Design review of a nanobody against a type III secretion system protein

The target is a type III secretion system protein from Enterobacterales, and the sequence used may be one domain of it. Its site is a largely helical surface bordered by loops. The binder is a nanobody of 115 residues.

Target sequence: MNDAQAWLHWWTEGYWQQAEESWHSLAFFQQPDSLTSRLQSIDPQLIARQLGIEARLPSAPHALTLSLLALTAQQQNLVLRLTAEICGIYSPEPNDPLLPDEAQQWCKRISRALRPGLWLPDNLASPWQVTCLLLLRHVLPTGCWQRVRFLFPQPWVSACEAEQGAELAHNKLLPLWESALWRASLPVALASGPAQETQDVAA

Starting nanobody: QVQLVESGGGLVQAGGSLRLSCAASGFTISPVLSYWYRQAPGKEREWVAAIIFIGDRTEYADSVKGRFTISRDNAKNTVYLQMNSLKPEDTAVYYCYVRSLLEYWGQGTQVTVSA

Folding the sequences together gives this model.
Amino acid sequence: MNDAQAWLHWWTEGYWQQAEESWHSLAFFQQPDSLTSRLQSIDPQLIARQLGIEARLPSAPHALTLSLLALTAQQQNLVLRLTAEICGIYSPEPNDPLLPDEAQQWCKRISRALRPGLWLPDNLASPWQVTCLLLLRHVLPTGCWQRVRFLFPQPWVSACEAEQGAELAHNKLLPLWESALWRASLPVALASGPAQETQDVAA
Amino acid sequence: QVQLVESGGGLVQAGGSLRLSCAASGFTISPVLSYWYRQAPGKEREWVAAIIFIGDRTEYADSVKGRFTISRDNAKNTVYLQMNSLKPEDTAVYYCYVRSLLEYWGQGTQVTVSA
């Protein structure tokens, strides 16, 4: 499968197949697999409509979305954590893992460079996960957001989507997310090298 | 189909320099990350250097910091590893790795550093 085929597969079905577990209480995820397979074969937009997604042709591959999708679930959660640290909105929860000192210092440097306190809206939603998703929603194209959201807990997404749109400058949001994605993708952050030959092994 | 072809390896005396190239073809989506790895005989593959598309940010393993430089030429779809002050311990097969939505590895190029 080439990279263009991988994008189309994600756009049409991969996004809901990879949904975070809290989404499985929705009626779509409770229906028989045979029905889902039939709807998918008829028209993937039927599934998109069941999931509240606007009918539209697949967009061209989107760089920021691809960067997020290339990460593991653990790295994707780290992206949210780093974004919250940079924005100064992180609030520790029980059993949250500690960021290494170098990562915390890095977040402080990026925060000083981007100055999010100057352009983030006042009275942002709590908890910080919902606020991070609001920022993500505003930086992604709509079709990408409507699919990417399934990576994250449904209660956070629901709270994020219930909030009124804020005036958020794309030119401020883009560097924020690019920085967080960069940091989360580093092999040093994972302590070991990437998985070998995962894409080249057929059996 | 994506292909990564490494070149520029060879035999060099300690203290010398080599420049490795990783030429990429067949991408329809720009890579997010490019890495160099190496594997010495009888050892596990280890990460050496990374270049990340956004901002041309680079990172290096501690064992090569100050001696190796990763760079890229987007017009040629090529990533380079400039290796200076080479040591016998740098002897290995060097692999190019590229990540986007999918992962790709090159076939490797041998670097041998004689004492």

Residues are numbered sequentially along each chain, not by an antibody scheme. At the start, the binder's CDR1 spans target Asp3, Ser67 and Ser185, CDR2 lies against target Glu178 and Trp182, and CDR3 meets a nonpolar patch around target Trp7 and Leu66. All structures and outcomes here are computed, and none has been confirmed by experiment. Each round changes the reference, the best design so far, which is initially the starting nanobody.

Round 1 tries Y97F/L102Y in CDR3. Binder Tyr97 has no steady target contact, while Leu102 rests on target Ala6. Predicted binding is reduced. The variant cannot be placed reliably, so no contacts explain the loss, though a ring may be too bulky at position 102.

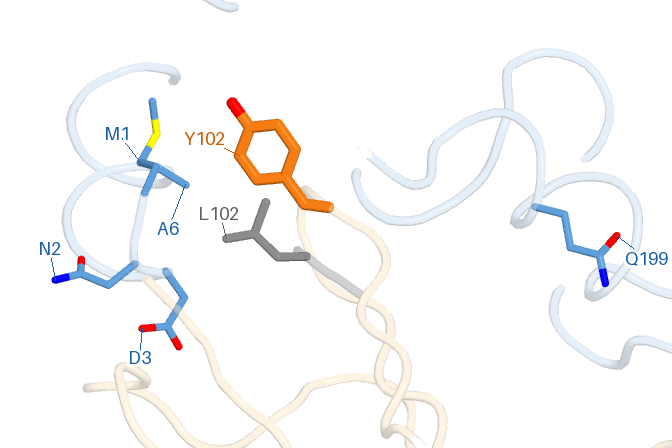
L102Y, with the old side chain in gray, the new one in orange, and target residues including Met1, Asp3 and Ala6 in blue. Throughout, dashed lines are the polar contacts of just the one model drawn; the discussion ignores those that don't recur across predictions.

Round 2 makes T28K/L102F, replacing the same leucine and CDR1 Thr28, which grazes target Asp3 and Ala4. Computed binding goes down, again without a dependable pose. Both aromatic replacements are consistent with a preference for leucine beside target Ala6, but neither is tested alone.

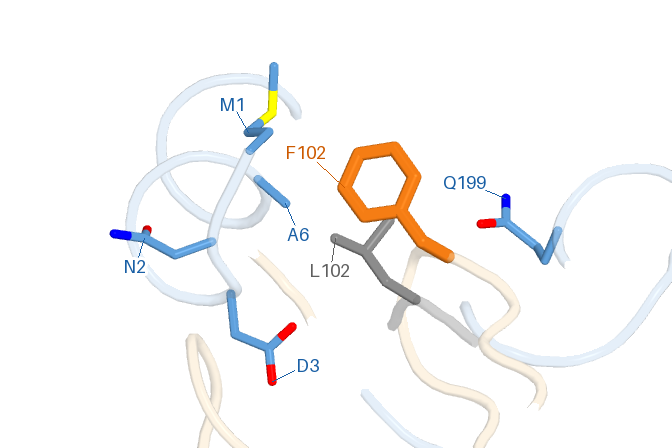
L102F beside target Met1, Asn2, Asp3 and Ala6.

Round 3 tests V32M/L101A. Val32 in CDR1 touches target Ser67, and Leu101 in CDR3 sits among target Ala6, Trp7, Leu66 and Leu69. Predicted affinity falls, and the binder's placement is uncertain. Alanine probably leaves that hydrophobic patch unfilled, although the longer methionine may also contribute.

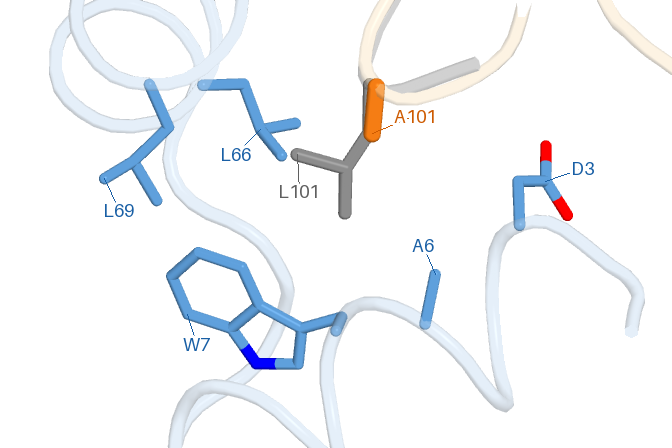
L101A laid onto the reference pose, near target Ala6, Trp7, Leu66 and Leu69.

Round 4 introduces I52M/G55I in CDR2, where Ile52 contacts target Trp182 and Gly55 has no consistent partner. Predicted binding is greatly improved, and this becomes the reference. The pose shifts: Met52 reaches target Leu181 as well as Trp182, Ile55 lies against target Glu178 and Trp182, and binder Ile54 loses its hold on Glu178. A flexible methionine and a side chain in place of glycine plausibly bury more of this helix, though their shares cannot be separated.

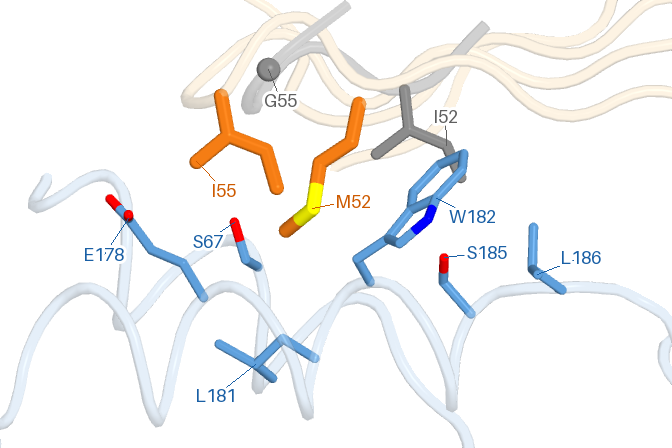
I52M/G55I with target Glu178, Leu181 and Trp182.

Round 5 applies V32L/R99Y. Binder Val32 now touches target Leu66 and Ser67, and Arg99 in CDR3 lies against target Ala70, hydrogen bonding to its backbone. Computed binding drops sharply, with no trustworthy pose. Tyrosine may be unable to reproduce arginine's bond, and leucine may crowd the helix.

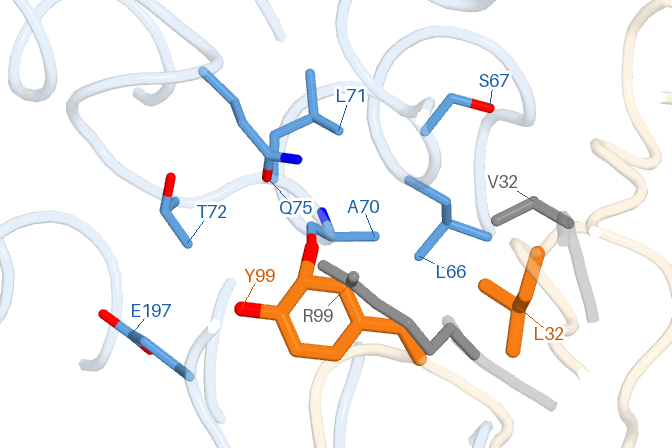
V32L/R99Y near target Leu66, Ser67 and Ala70.

Round 6 combines I29L/I51V/S100D, one change in each CDR. Binder Ile29 contacts target Asp3, Ala4 and Pro61, and its backbone bonds to Asp3. Ile51 and Ser100 only brush target Trp182 and Ala70, respectively. The variant is expected to be a much weaker binder and has no settled placement. An added negative charge near the acidic target Asp3 is one possible cause.

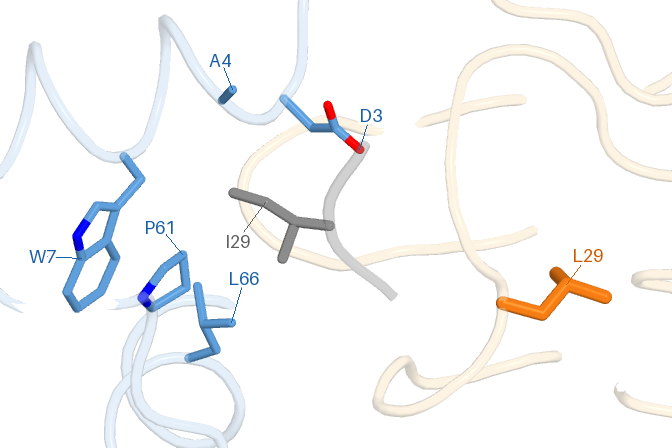
I29L laid onto the reference pose, beside target Asp3, Ala4 and Pro61.

Round 7 makes I29H/L33F in CDR1, replacing that same isoleucine and Leu33, which touches target Ser185. Predicted affinity rises, and both changes are carried forward. His29 keeps the backbone bond to target Asp3 and adds one from its side chain. Phe33 bridges target Ser67, Ala70, Leu71 and Ser185, suggesting that its ring fills space between helices. Binder Thr28 also settles against target Asp3 and Ala4, while Met52 leaves target Leu181.

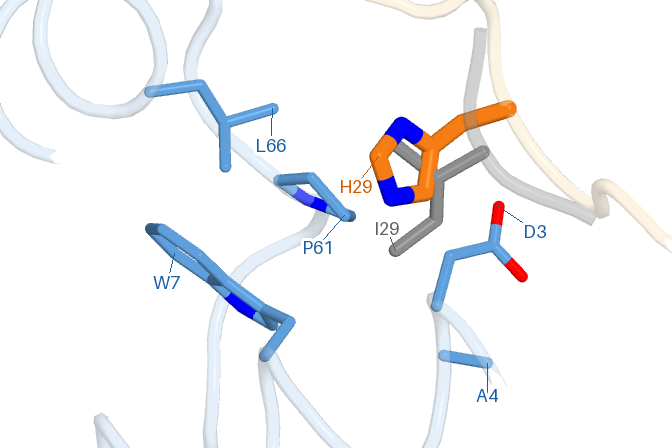
I29H with target Asp3, Pro61 and Leu66.

Round 8 tries F33V/Y35A, changing the bridging phenylalanine and CDR1 Tyr35, which bonds to the backbone of target Ser185 and leans on Pro187. Predicted binding is strongly reduced, and no reliable complex emerges. The small replacements presumably give up both the aromatic surface and the hydrogen bond.

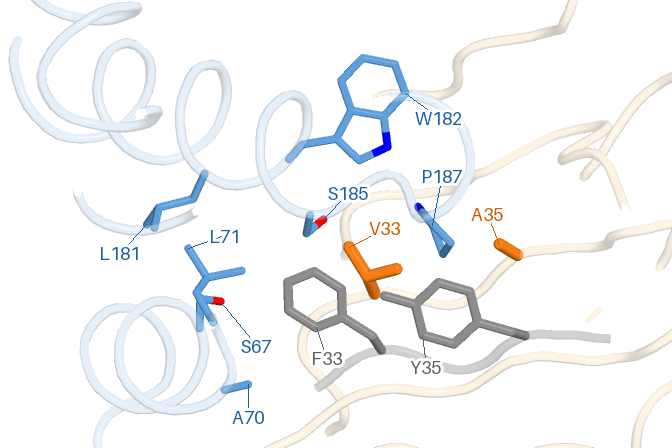
F33V/Y35A near target Ala70, Leu71, Ser185 and Pro187.

Round 9 tests H29I/I54L. Binder His29 bonds to target Asp3, while Ile54 in CDR2 skims target Ala63, Leu64, Ser67 and Glu178. Predicted binding is essentially unchanged, so the reference stays. Ile29 keeps the backbone bond but lacks the side-chain one, and Leu54 sits against target Ala63 and Leu64. Binder Val32 gains target Ala70 as Thr28 loses its packing. Gains and losses may cancel, or both changes may matter little.

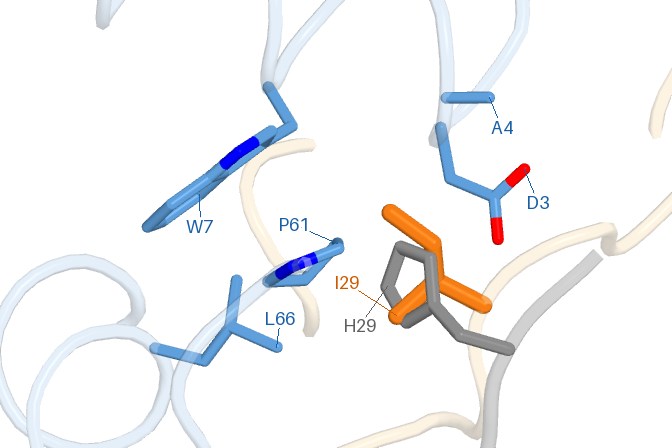
H29I beside target Asp3, Ala4 and Pro61.

Round 10 introduces V32W/E59K/S100V. Binder Val32 contacts target Leu66 and Ser67, Glu59 in CDR2 lies along target Trp182 and Leu186, and Ser100 lightly meets target Leu66 and Ala70. Predicted affinity falls steeply, leaving the pose unresolved. Tryptophan is probably too large for position 32, but the charge reversal or Val100 could also be responsible.

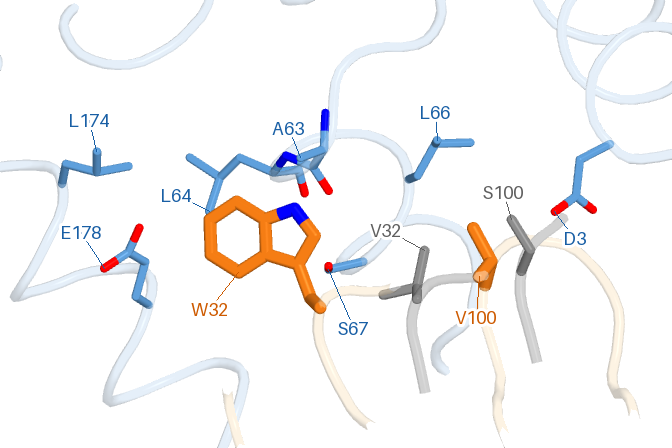
V32W/S100V with target Asp3, Leu64, Leu66 and Ser67.

Round 11 applies F27W/S34A/I54L. In CDR1, Phe27 touches target Asp3 and Ser34 has no steady contact, while Ile54 still sits loosely by target Ala63 and Leu64. Computed binding goes up, making this the reference. Trp27 hydrogen bonds to target Asp3, likely through the indole NH that phenylalanine lacks. Leu54 fits against target Ala63, Leu64 and Glu178, and Ala34 stays out of the interface. Binder Val32 gains target Ala70, and Ile55 loses target Trp182. The new bond and closer packing may both help, but neither is isolated.

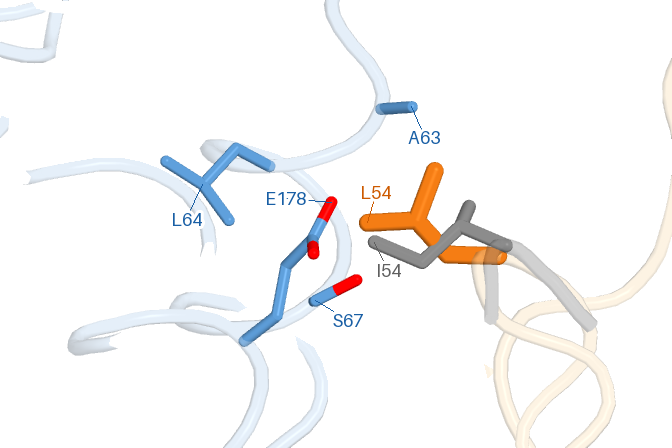
I54L among target Ala63, Leu64, Ser67 and Glu178.

Round 12 combines T28S/V32D/S100I. Binder Thr28 now bonds to the backbone of target Ala4, Val32 contacts target Leu66, Ser67 and Ala70, and Ser100 remains at the edge of that patch. Predicted binding is greatly reduced, with no credible pose. Burying aspartate against a mostly nonpolar surface is a likely penalty, though the other changes may add to it.

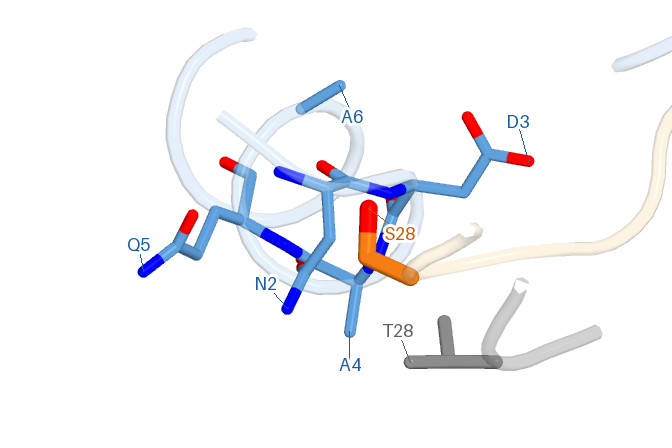
T28S laid onto the reference pose, near target Asp3, Ala4 and Gln5.

Round 13 makes T28Q/I55Y, replacing that threonine and binder Ile55, which rests on target Glu178. The result is expected to be a weaker binder. Gln28 bonds through its backbone to target Asp3, but the Ala4 bond is gone. Tyr55 still meets target Glu178, and binder Arg57 gains a bond to target Ser179, while Phe33 loses target Ser67 and Leu54 loses target Leu64. The larger side chains may loosen packing elsewhere.

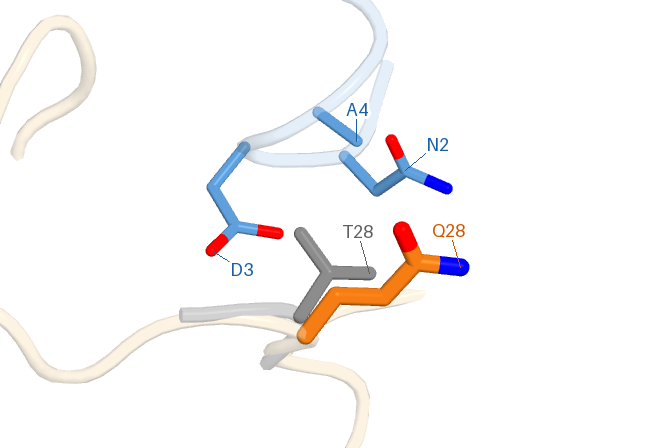
T28Q with target Asn2, Asp3 and Ala4.

Round 14 tries S100A/L101Y in CDR3. Ser100 grazes target Leu66 and Ala70, and Leu101 occupies the patch around target Trp7. Computed binding goes down. Ala100 remains peripheral. Tyr101 keeps target Ala6, meets Trp10 and bonds to His9 and Gln18, but abandons Trp7, Leu66 and Leu69. The new hydrogen bonds apparently do not repay the lost hydrophobic fit.

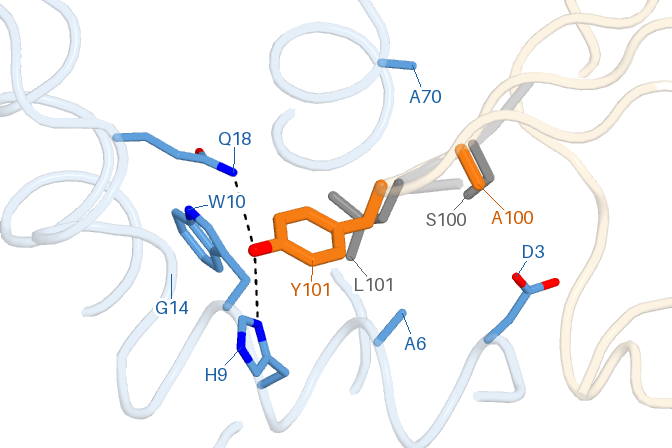
S100A/L101Y near target Ala6, His9, Trp10, Gln18 and Ala70.

Round 15 tests R57L/S100R. Arg57 in CDR2 lies against target Trp182, and Ser100 has the same light contacts as before. Predicted affinity falls sharply. Leu57 retains the Trp182 contact, Arg100 forms a salt bridge with target Asp3, and binder Tyr104 also bonds to that aspartate. However, Thr28 loses its bond to target Ala4, His29 leaves target Asp3, and Val32 leaves target Ala70. CDR3 seems to engage the aspartate at CDR1's expense.

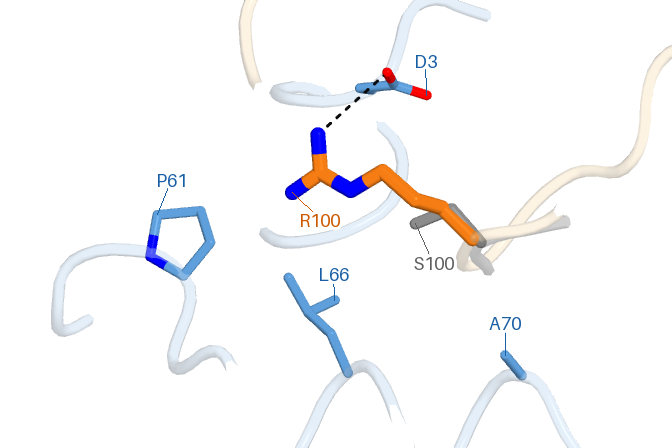
S100R with target Asp3, Pro61, Leu66 and Ala70.

Round 16 introduces H29R/R57W. In this reference, binder His29 touches target Asp3 and Pro61, and Arg57 rests on target Trp182. Computed binding goes down by a wide margin. The nanobody adopts a different pose, with Arg29 only brushing target Glu178 and Trp57 against target Gln105, Trp106, Arg109 and Trp182. Arginine may fit poorly at position 29, or tryptophan may draw the binder toward another surface.

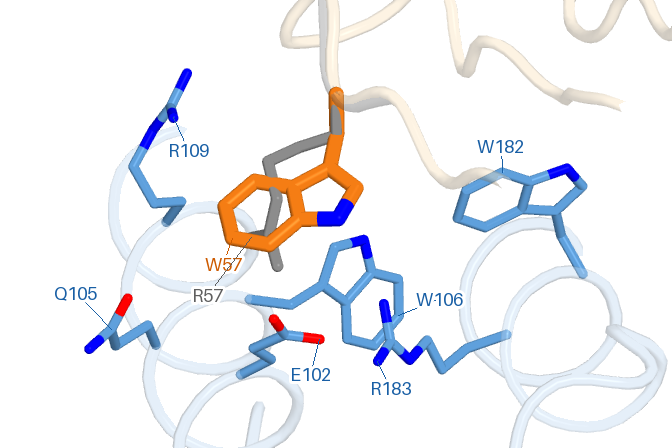
R57W with the old binder laid onto the new pose, near target Gln105, Trp106, Arg109 and Trp182.

The best design comes from round 11 and carries F27W/I29H/L33F/S34A/I52M/I54L/G55I. Its interface is modelled with confidence, and it is expected to be a much stronger binder than the starting nanobody.

Final sequence: QVQLVESGGGLVQAGGSLRLSCAASGWTHSPVFAYWYRQAPGKEREWVAAIMFLIDRTEYADSVKGRFTISRDNAKNTVYLQMNSLKPEDTAVYYCYVRSLLEYWGQGTQVTVSA

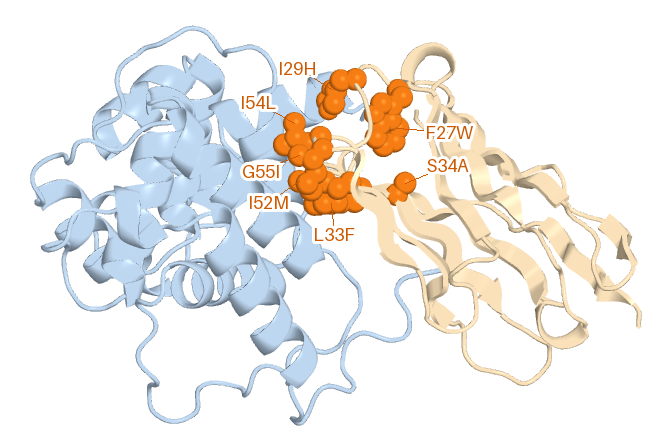
The whole final complex, with the target in pale blue, the binder in pale orange, and side chains that differ from the start as orange spheres.

The predictions favor a binder that covers the target's helices with closely fitted hydrophobic side chains. That means Leu101 against target Trp7, Leu66 and Leu69, a compact Val32 beside target Ser67, and an aromatic Phe33 between target Leu71 and Ser185. In CDR2, they favor Met52 on target Trp182 and aliphatic residues at 54 and 55 across target Ala63, Leu64 and Glu178. Around this core, binder Trp27 bonds to target Asp3, while Thr28, Tyr35 and Arg99 bond to the target backbone at Ala4, Ser185 and Ala70, respectively. Binder position 29 accommodates histidine or isoleucine.

The predictions disfavor larger or charged residues at binder position 32, shrinking 33 and 35 together, alanine or tyrosine at 101, and rings at 102. No variant replacing Ser100 improves predicted binding, and new polar contacts appear not to pay when they displace existing packing. Because every round combines changes, these preferences for individual positions remain inferences.